# Computed mutations in a 74-residue minibinder against a DUF6933 domain-containing protein from Flavobacterium

The site on this target mixes two kinds of chemistry. Exposed aromatic rings and a proline offer greasy surface to bury, but basic side chains sit among them, along with a few acidic ones. A binder must cover the rings without leaving the charges unanswered. Structures and binding outcomes alike were computed, the outcomes from a modelled estimate of interface quality, and nothing was measured.

Target, DUF6933 domain-containing protein: MINIFCTRKTETFIPVKKKEENDKENDENWICNLISVGGKKSLYFIDKKTLYSILILNVKKKDLVRLESLFMEEFITQLNNDGILNAEKELMIRNKFSEITFYGTDNDQKTLGTLRDNDYHIKRFISDKVDKLHFAKEYMYKNINRRPLGARKFAYAKDLMKSEMENIK

Starting binder: GDIEKAIELAKEAEKYYENYDFDKAVEVNKQIGQLAVNDPELFKFMVKYLKADPKYKSVFEEFMRQYYKLKEEQ

Predicted complex (target, then binder):
């Protein structure tokens, strides 16, 4: 199960469920923030454990009915880009994380701080680009999860995520 | 240590980051890490040097990653 805790800004765009009391011990917990990329509403997701990030660009209100599938497909695409997947691992991930639930904020300022730093770096990179959506996607795949994380002994998020994915099963 | 060589490498890495040539920036940072991994005085100097100027932030962070990685491999 994946739990996605949306920022207050994001709650104005995404319908969220009421948070239930749960253990969260066996769940994957992410934060989602609404950002603007090239003037287009986009959803930035970051995993709390590894700080691994994915970005869904140019999200329209009509896309929200399938937001869970959009999240899963971008997650799989990003993992494949980072050399974490094979066919067996992809099937295991799709089965284990088939349930994705969006909640209101859990007020995790540390994880949100990393998200805001990454948002800044994306915007700086694309500032002089014409095709801003294309280059934001390129930057996500080439840089964001390959930045040394001081809060994680300067490890890359992609390497931390690889370790987590190796522990499935 | 080789302080002068490490500084030249840091300037080279910074230029690669500025041009978004991340693979080359990482490779140059590995060389800095290799100089510093068994030279505690060079390590201390480079931490201070790279933290003193914001333009070296990416170089500092990758230097720290390379240093820890090389220490683990020993």
């Amino acid at each position: 199960m994946i739990n996605i805790f949306c920022t207050r800004k994001t709650e104005t765009f995404i319908p969220v469920k009421k948070k239930e009391e749960n253990d969260k011990e066996n769940d994957e917990n992410w934060i989602c923030n609404l950002i603007s990329v090239g003037g287009k509403k986009s959803l930035y997701f970051i995993d709390k454990k590894t700080l691994y990030s994915i970005l869904i660009l140019n999200v329209k209100k009509k896309d929200l009915v399938r937001l869970e599938s959009l999240f899963m497909e971008e997650f799989i695409t990003q993992l494949n880009n980072d050399g974490i997947l094979n066919a067996e691992k992809e099937l295991m991930i799709r089965n284990k994380f088939s349930e994705i639930t969006f909640y209101g904020t859990d007020n995790d300022q540390k994880t949100l701080g990393t998200l805001r730093d990454n948002d800044y770096h994306i915007k700086r990179f694309i500032s002089d680009k014409v095709d801003k959506l294309h280059f934001a996607k390129e930057y996500m795949y080439k840089n964001i999860n390959r930045r040394p994380l001081g809060a994680r002994k300067f490890a890359y998020a992609k390497d931390l995520m690889k370790s987590e994915m190796e522990n499935i099963k | 240590g080789d302080i002068e060589k490490a500084i030249e490498l840091a300037k080279e890495a910074e230029k690669y980051y500025e041009n978004y040539d991340f693979d080359k920036a990482v490779e140059v940072n590995k060389q800095i890490g290799q100089l510093a991994v068994n030279d505690p005085e060079l390590f201390k100097f480079m931490v201070k040097y790279l933290k003193a100027d914001p333009k070296y932030k990416s170089v500092f962070e990758e230097f720290m990653r390379q240093y820890y990685k090389l220490k683990e491999e020993q």

In the starting model, the binder's helix 4 covered one part of the site. F60, M64 and Y68 packed on target F154, E61 on P148 and F154, and E62 on P148 with an H-bond to Y156. R65 packed on P148, F154 and Y156 and also H-bonded to Y156. Elsewhere, Y20, in a loop, packed on target F125, and F22, in helix 2, on Y139 and N143. This design was the first incumbent.

1. The first mutant carried F60→P/R65→Y, both in helix 4. Its predicted binding was much weaker, and the incumbent stayed. F60 had packed on target F154, whereas P60 made no steady contact. Y65 kept the packing of R65 on P148, F154 and Y156 but lost the H-bond to Y156. The whole pose also shifted, with Y17 and Y20 making new contacts, so the two mutations cannot be separated.

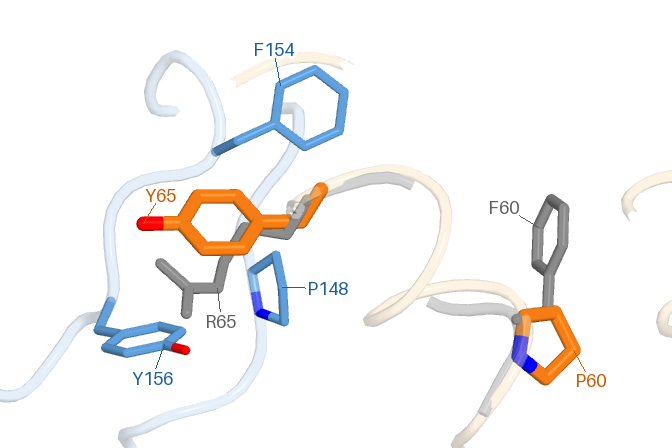
F60→P/R65→Y with target P148, F154 and Y156; the old side chains are gray, the new ones orange and the target blue, with the old binder laid onto the new pose. In every panel, a dashed line is a polar contact in that particular model; the text follows the consensus of the predictions, so the two can differ.

2. R65→M was tested alone. The calculation strongly disfavored it, and the incumbent was retained. R65 had combined packing on P148, F154 and Y156 with an H-bond to Y156. The model could not place the methionine mutant reliably, so its contacts cannot be read. A likely reason is that methionine is greasy but has neither the charge nor the H-bonding groups of arginine.

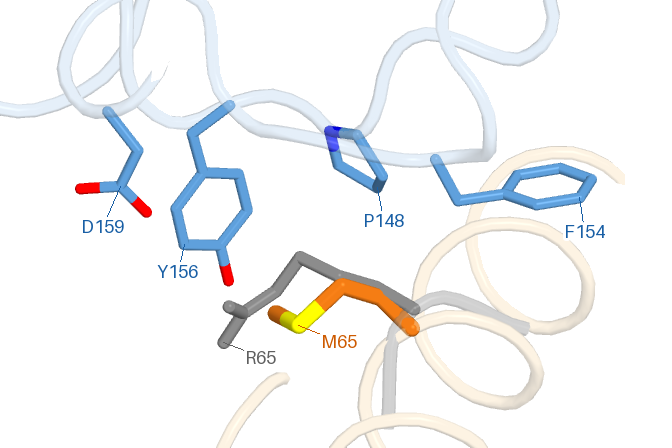
R65→M in close-up, with target P148, F154, Y156 and D159.

3. E61→D shortened an acidic side chain in helix 4. The mutant was expected to be a stronger binder and became the new incumbent. Both acids packed on target P148 and F154, and the charge was unchanged, so the listed contacts do not explain the gain.

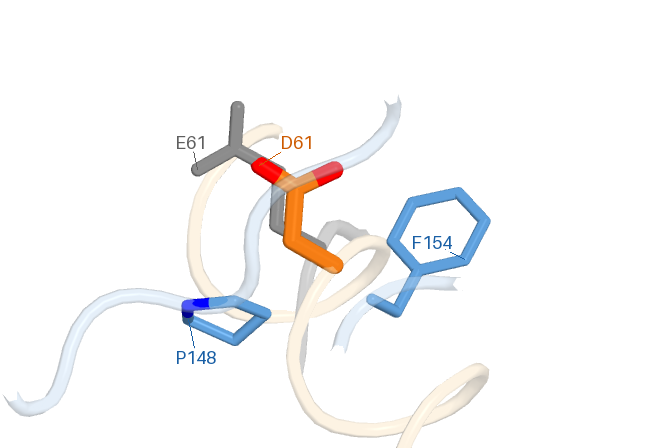
E61→D in close-up, with target P148 and F154.

4. M64→R, made on the D61 incumbent, put a positive charge into helix 4. Predicted binding was far weaker, and the mutation was dropped. M64 had packed on the ring of target F154; with arginine, no reliable placement of the binder emerged. The likely cost was replacing a nonpolar side chain with a charged one against an aromatic ring.

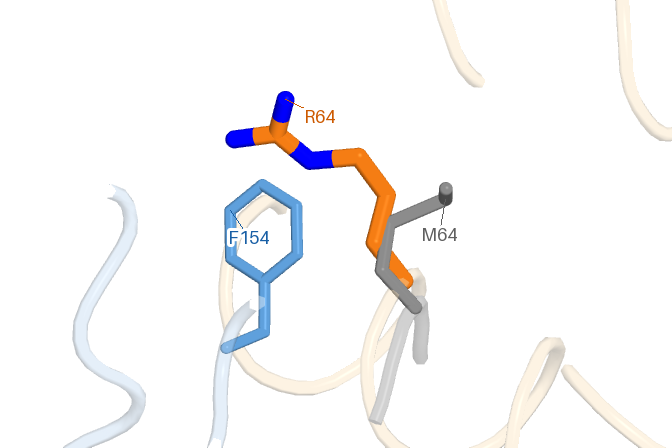
M64→R in close-up, with target F154.

5. K57→Y changed a helix 4 residue outside the contact surface. Even so, the mutant was heavily disfavored by the calculation, and the incumbent held. Neither lysine nor tyrosine touched the target steadily, so the contacts offer no explanation.

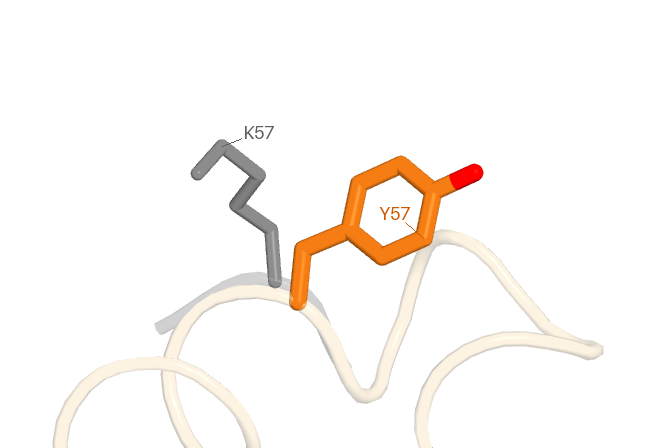
K57→Y in close-up, with no target residue near enough to be drawn.

6. K57→Y/D61→E paired the same tyrosine with a return to glutamate at 61. This mutant too was expected to be a much weaker binder, and D61 and K57 were kept. Y57 again lacked a steady contact, while E61 packed on P148 and F154 just as D61 had. K57→Y had already been costly alone, so this result says little about position 61.

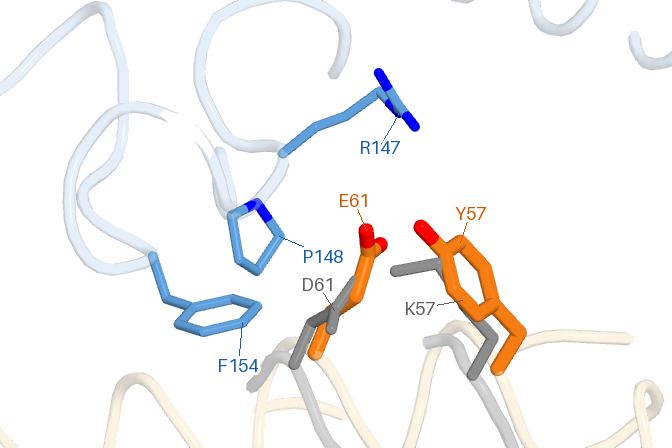
K57→Y/D61→E in close-up, with target R147, P148 and F154.

7. F22→Q/F60→S replaced two aromatic residues with polar ones, in helices 2 and 4. Predicted binding was weaker, though not drastically so, and the incumbent remained. F22 had packed on target Y139 and N143; Q22 instead H-bonded to N143 and to the backbone of R146. S60 lost the packing of F60 on F154, and R65 lost its contact with P148. The new H-bonds apparently did not repay the lost packing, but the pair leaves the separate costs unknown.

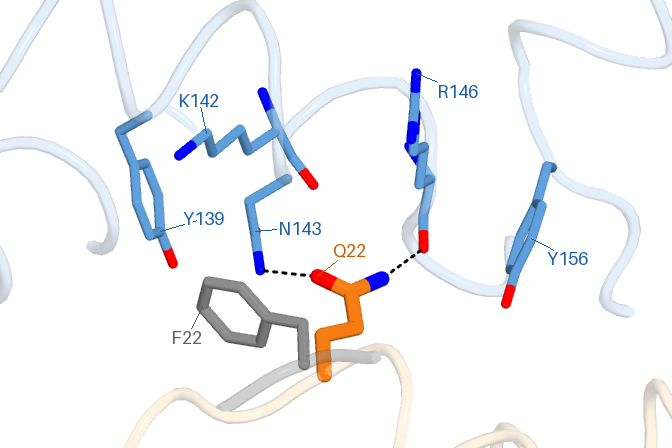
F22→Q in close-up, with target Y139, K142, N143, R146 and Y156.

8. Y68→F removed only a hydroxyl group from helix 4. The calculation put the mutant level with the incumbent, which was not replaced. Both rings packed on target F154, which suggests that the aromatic ring matters here and the hydroxyl does not.

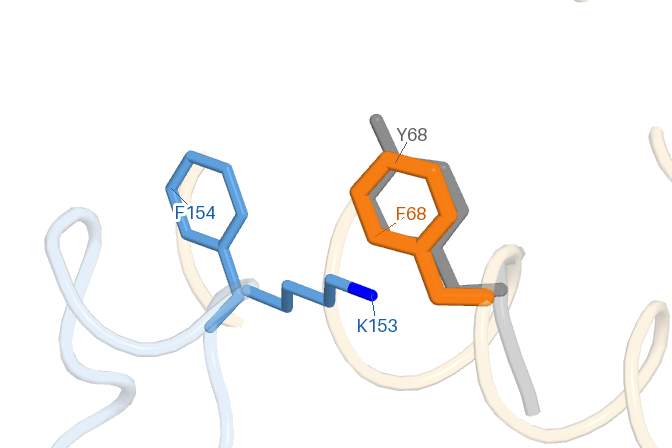
Y68→F in close-up, with target K153 and F154.

9. E62→Y/R65→K altered neighboring polar positions on helix 4. The mutant was predicted to bind far more weakly, and neither mutation was kept. E62 had packed on P148 and H-bonded to Y156, and R65 had packed on P148, F154 and Y156 with its own H-bond to Y156. No dependable pose was found for the mutant. Lysine preserves the positive charge, so charge alone may not be enough at 65, although E62→Y clouds that reading.

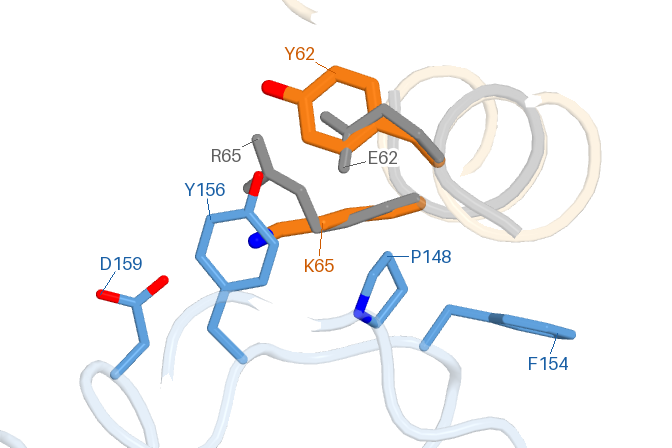
E62→Y/R65→K laid onto the earlier design's pose, with target P148, F154, Y156 and D159.

10. D61→N/E62→Y removed two negative charges from helix 4. Strongly weaker binding was predicted, and the incumbent stood. N61 still packed on P148 and F154. Y62 packed on P148 and Y156 and H-bonded to the backbone of R146, but the H-bond from position 62 to Y156 was gone. R65 gained a salt bridge with D159 and an H-bond to the backbone of F154, while losing its packing on F154 and its H-bond to Y156. The loss of acidic charge near basic target residues may have contributed.

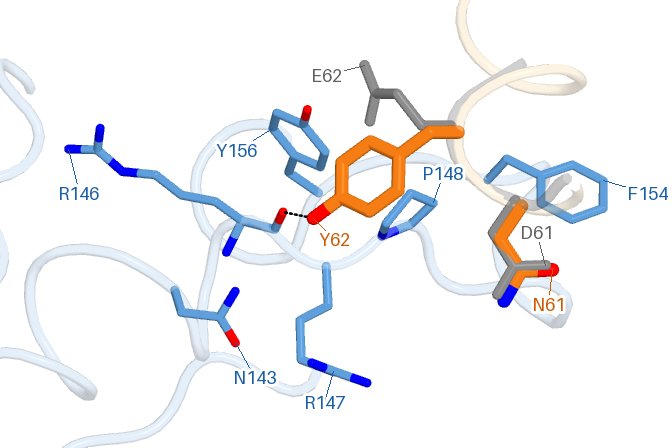
D61→N/E62→Y in close-up, with target N143, R146, R147, P148, F154 and Y156.

11. F60→A/Y68→R removed two aromatic rings from helix 4. The calculation disfavored the mutant by a wide margin, leaving the incumbent in place. F60 and Y68 had both packed on target F154. A60 made no steady contact, and R68 packed on K153 instead, where like charges would be expected to repel. The pose shifted as well, so the individual costs remain unresolved.

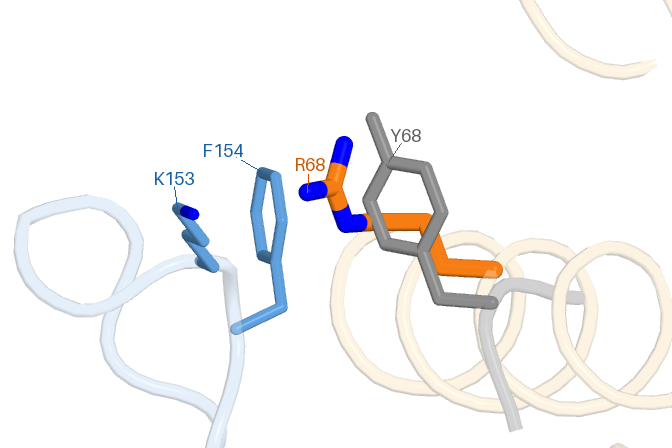
Y68→R in close-up, with target K153 and F154.

12. F22→Y/R65→Q made one modest change in helix 2 and one in helix 4. A much weaker binder was expected, and both mutations were discarded. Y22 kept the packing of F22 on Y139 and N143. Q65 still packed on P148, F154 and Y156 but lost the H-bond of R65 to Y156, along with its positive charge. That loss is a plausible cause, though the pair does not prove it.

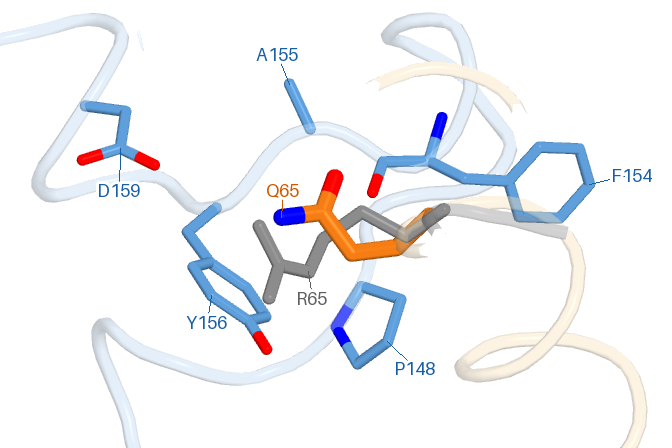
R65→Q in close-up, with target P148, F154, A155, Y156 and D159.

13. V26→E/E62→W added an acid in helix 2 and removed one from helix 4. Predicted binding fell sharply, so the incumbent was unchanged. Residue 26 only grazed Y156 before and after. W62 packed on R147 and P148 and kept an H-bond to Y156. R65 gained a salt bridge with D159 and an H-bond to the backbone of F154 but no longer packed on F154. The added contacts evidently did not compensate, and the two mutations cannot be told apart.

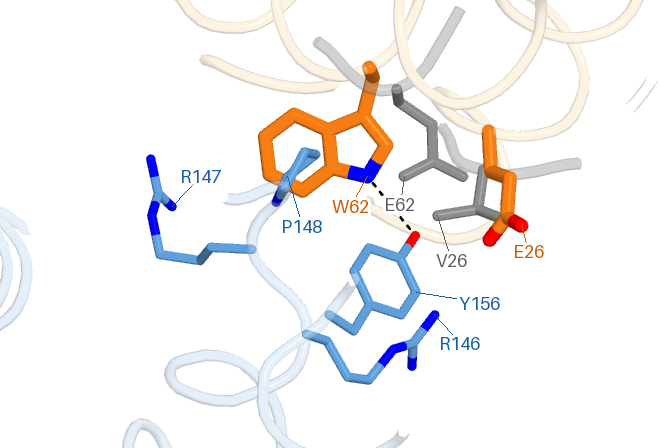
V26→E/E62→W in close-up, with target R146, R147, P148 and Y156.

14. R65→M was repeated, now with D61 in place. The mutant was again expected to bind far more weakly, and R65 stayed. As before, the model gave no trustworthy pose to set against arginine's packing and H-bond. The shorter acid at 61 did not make methionine acceptable.

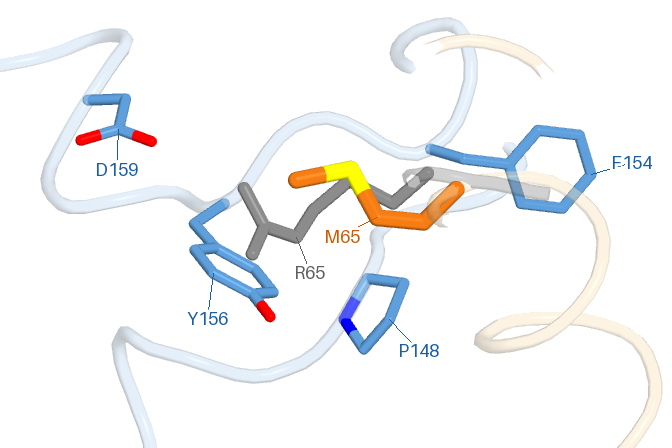
R65→M on the D61 background, with target P148, F154, Y156 and D159.

15. E62→D shortened the acid beside Y156 by one carbon. Much weaker binding was predicted, and E62 was retained. Glutamate had packed on P148 and H-bonded to Y156, whereas the aspartate mutant could not be positioned with confidence. Since the charge is the same, the shorter reach is the likely problem.

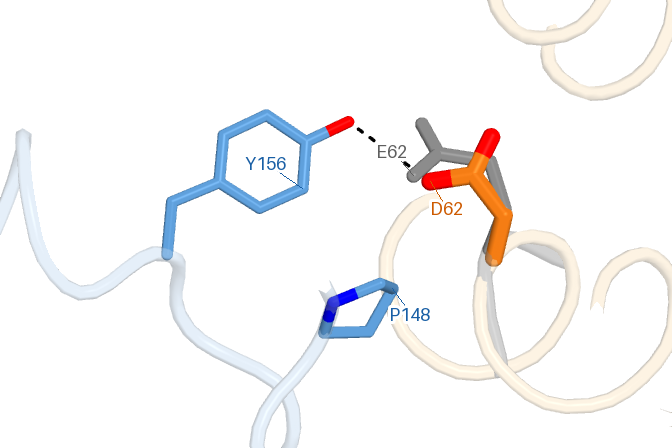
E62→D in close-up, with target P148 and Y156.

16. Y20→W/G33→A enlarged a loop aromatic and added a methyl group in helix 2. The calculation favored this mutant by a large margin, and it became the incumbent. Y20 had packed only on F125. W20 packed on F125, I126, K129, F135, E138 and Y139 and H-bonded to the backbone of F125. F22 also gained contacts with F125 and K142, and D23 formed a salt bridge with R146. Residue 33 had no steady contact in either form. Tryptophan's larger aromatic surface is a plausible source of the gain, but the share due to G33→A is unknown.

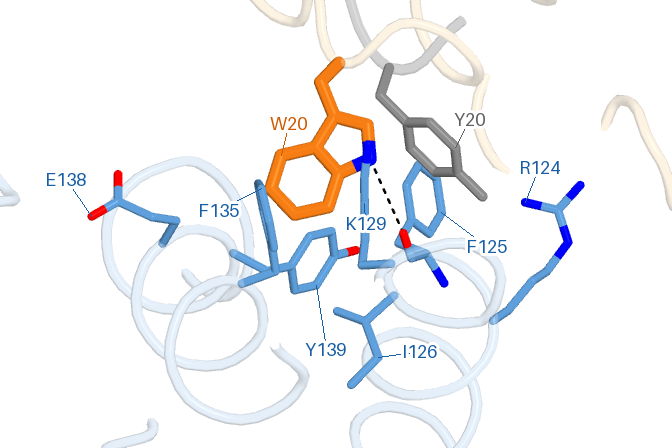
Y20→W in close-up, with target R124, F125, I126, K129, F135, E138 and Y139.

17. F22→I was tested alone on the W20/A33 incumbent. Its predicted binding was far weaker, and F22 was kept. Phenylalanine had packed on F125, Y139, K142 and N143; isoleucine only brushed N143. W20 also lost its backbone H-bond to F125 and its packing on I126 and K129. Isoleucine is greasy but has no ring, which suggests that aromatic surface is needed here.

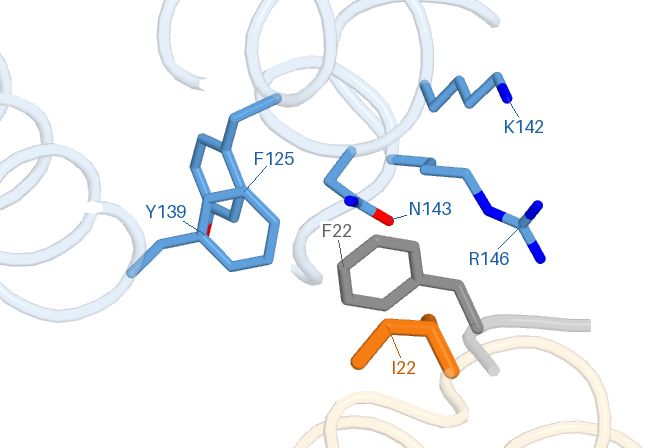
F22→I in close-up, with target F125, Y139, K142, N143 and R146.

18. W20→F/E62→S reduced side chains in both parts of the interface. The mutant was strongly disfavored by the calculation, and the incumbent held. F20 kept much of the packing but lost I126 and the H-bond to the backbone of F125. S62 merely skimmed P148, without glutamate's packing on Y156 or its H-bond there. F22 lost F125, D23 its salt bridge with R146, and F60 its packing on F154. The damage cannot be divided between the two mutations.

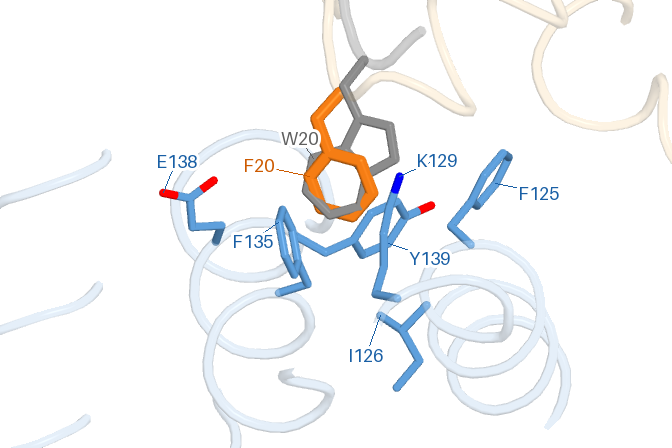
W20→F in close-up, with target F125, I126, K129, F135, E138 and Y139.

The best design overall was therefore the incumbent carrying Y20→W/G33→A/E61→D, expected to be a much stronger binder than the starting design.

Final binder: GDIEKAIELAKEAEKYYENWDFDKAVEVNKQIAQLAVNDPELFKFMVKYLKADPKYKSVFDEFMRQYYKLKEEQ

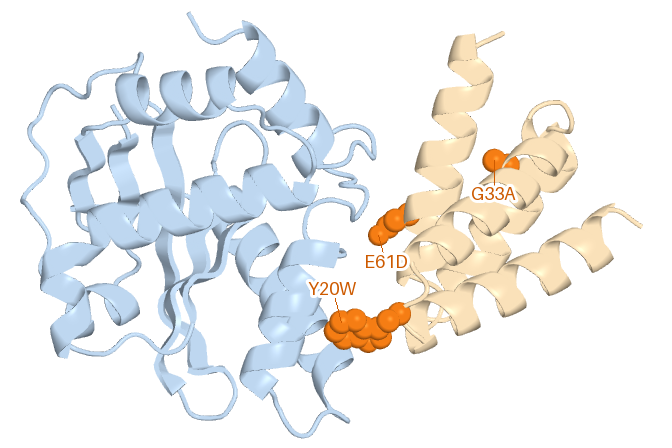
The whole final complex, with the target pale blue, the binder pale orange and the side chains that differ from the start shown as orange spheres.

**What this target wants from a binder**

The predictions favor two aromatic anchors around target F125 and Y139: a tryptophan at 20, with some doubt because it arrived with G33→A, and a phenylalanine at 22, where isoleucine alone was costly. Nearby acids suit the basic surface, with E18 pairing with R124 and D23 with R146 in the final model, though neither was tested by mutation.

Around F154, the predictions favor nonpolar or aromatic side chains on helix 4. M64 should not become arginine, and position 68 accepts tyrosine or phenylalanine equally. F60 appears useful, but it was only ever changed alongside another residue.

Beside P148 and Y156, a full-length glutamate at 62 and an arginine at 65 are favored. Aspartate at 62 and methionine at 65 each failed alone in the calculation, and every other replacement there fell within a losing pair. Aspartate is preferred over glutamate at 61, for reasons the contacts do not show. K57 is best left alone, since tyrosine there was disfavored without touching the target. Above all, the predictions advise against trading ring packing or the 62 and 65 pairing for a few new polar contacts.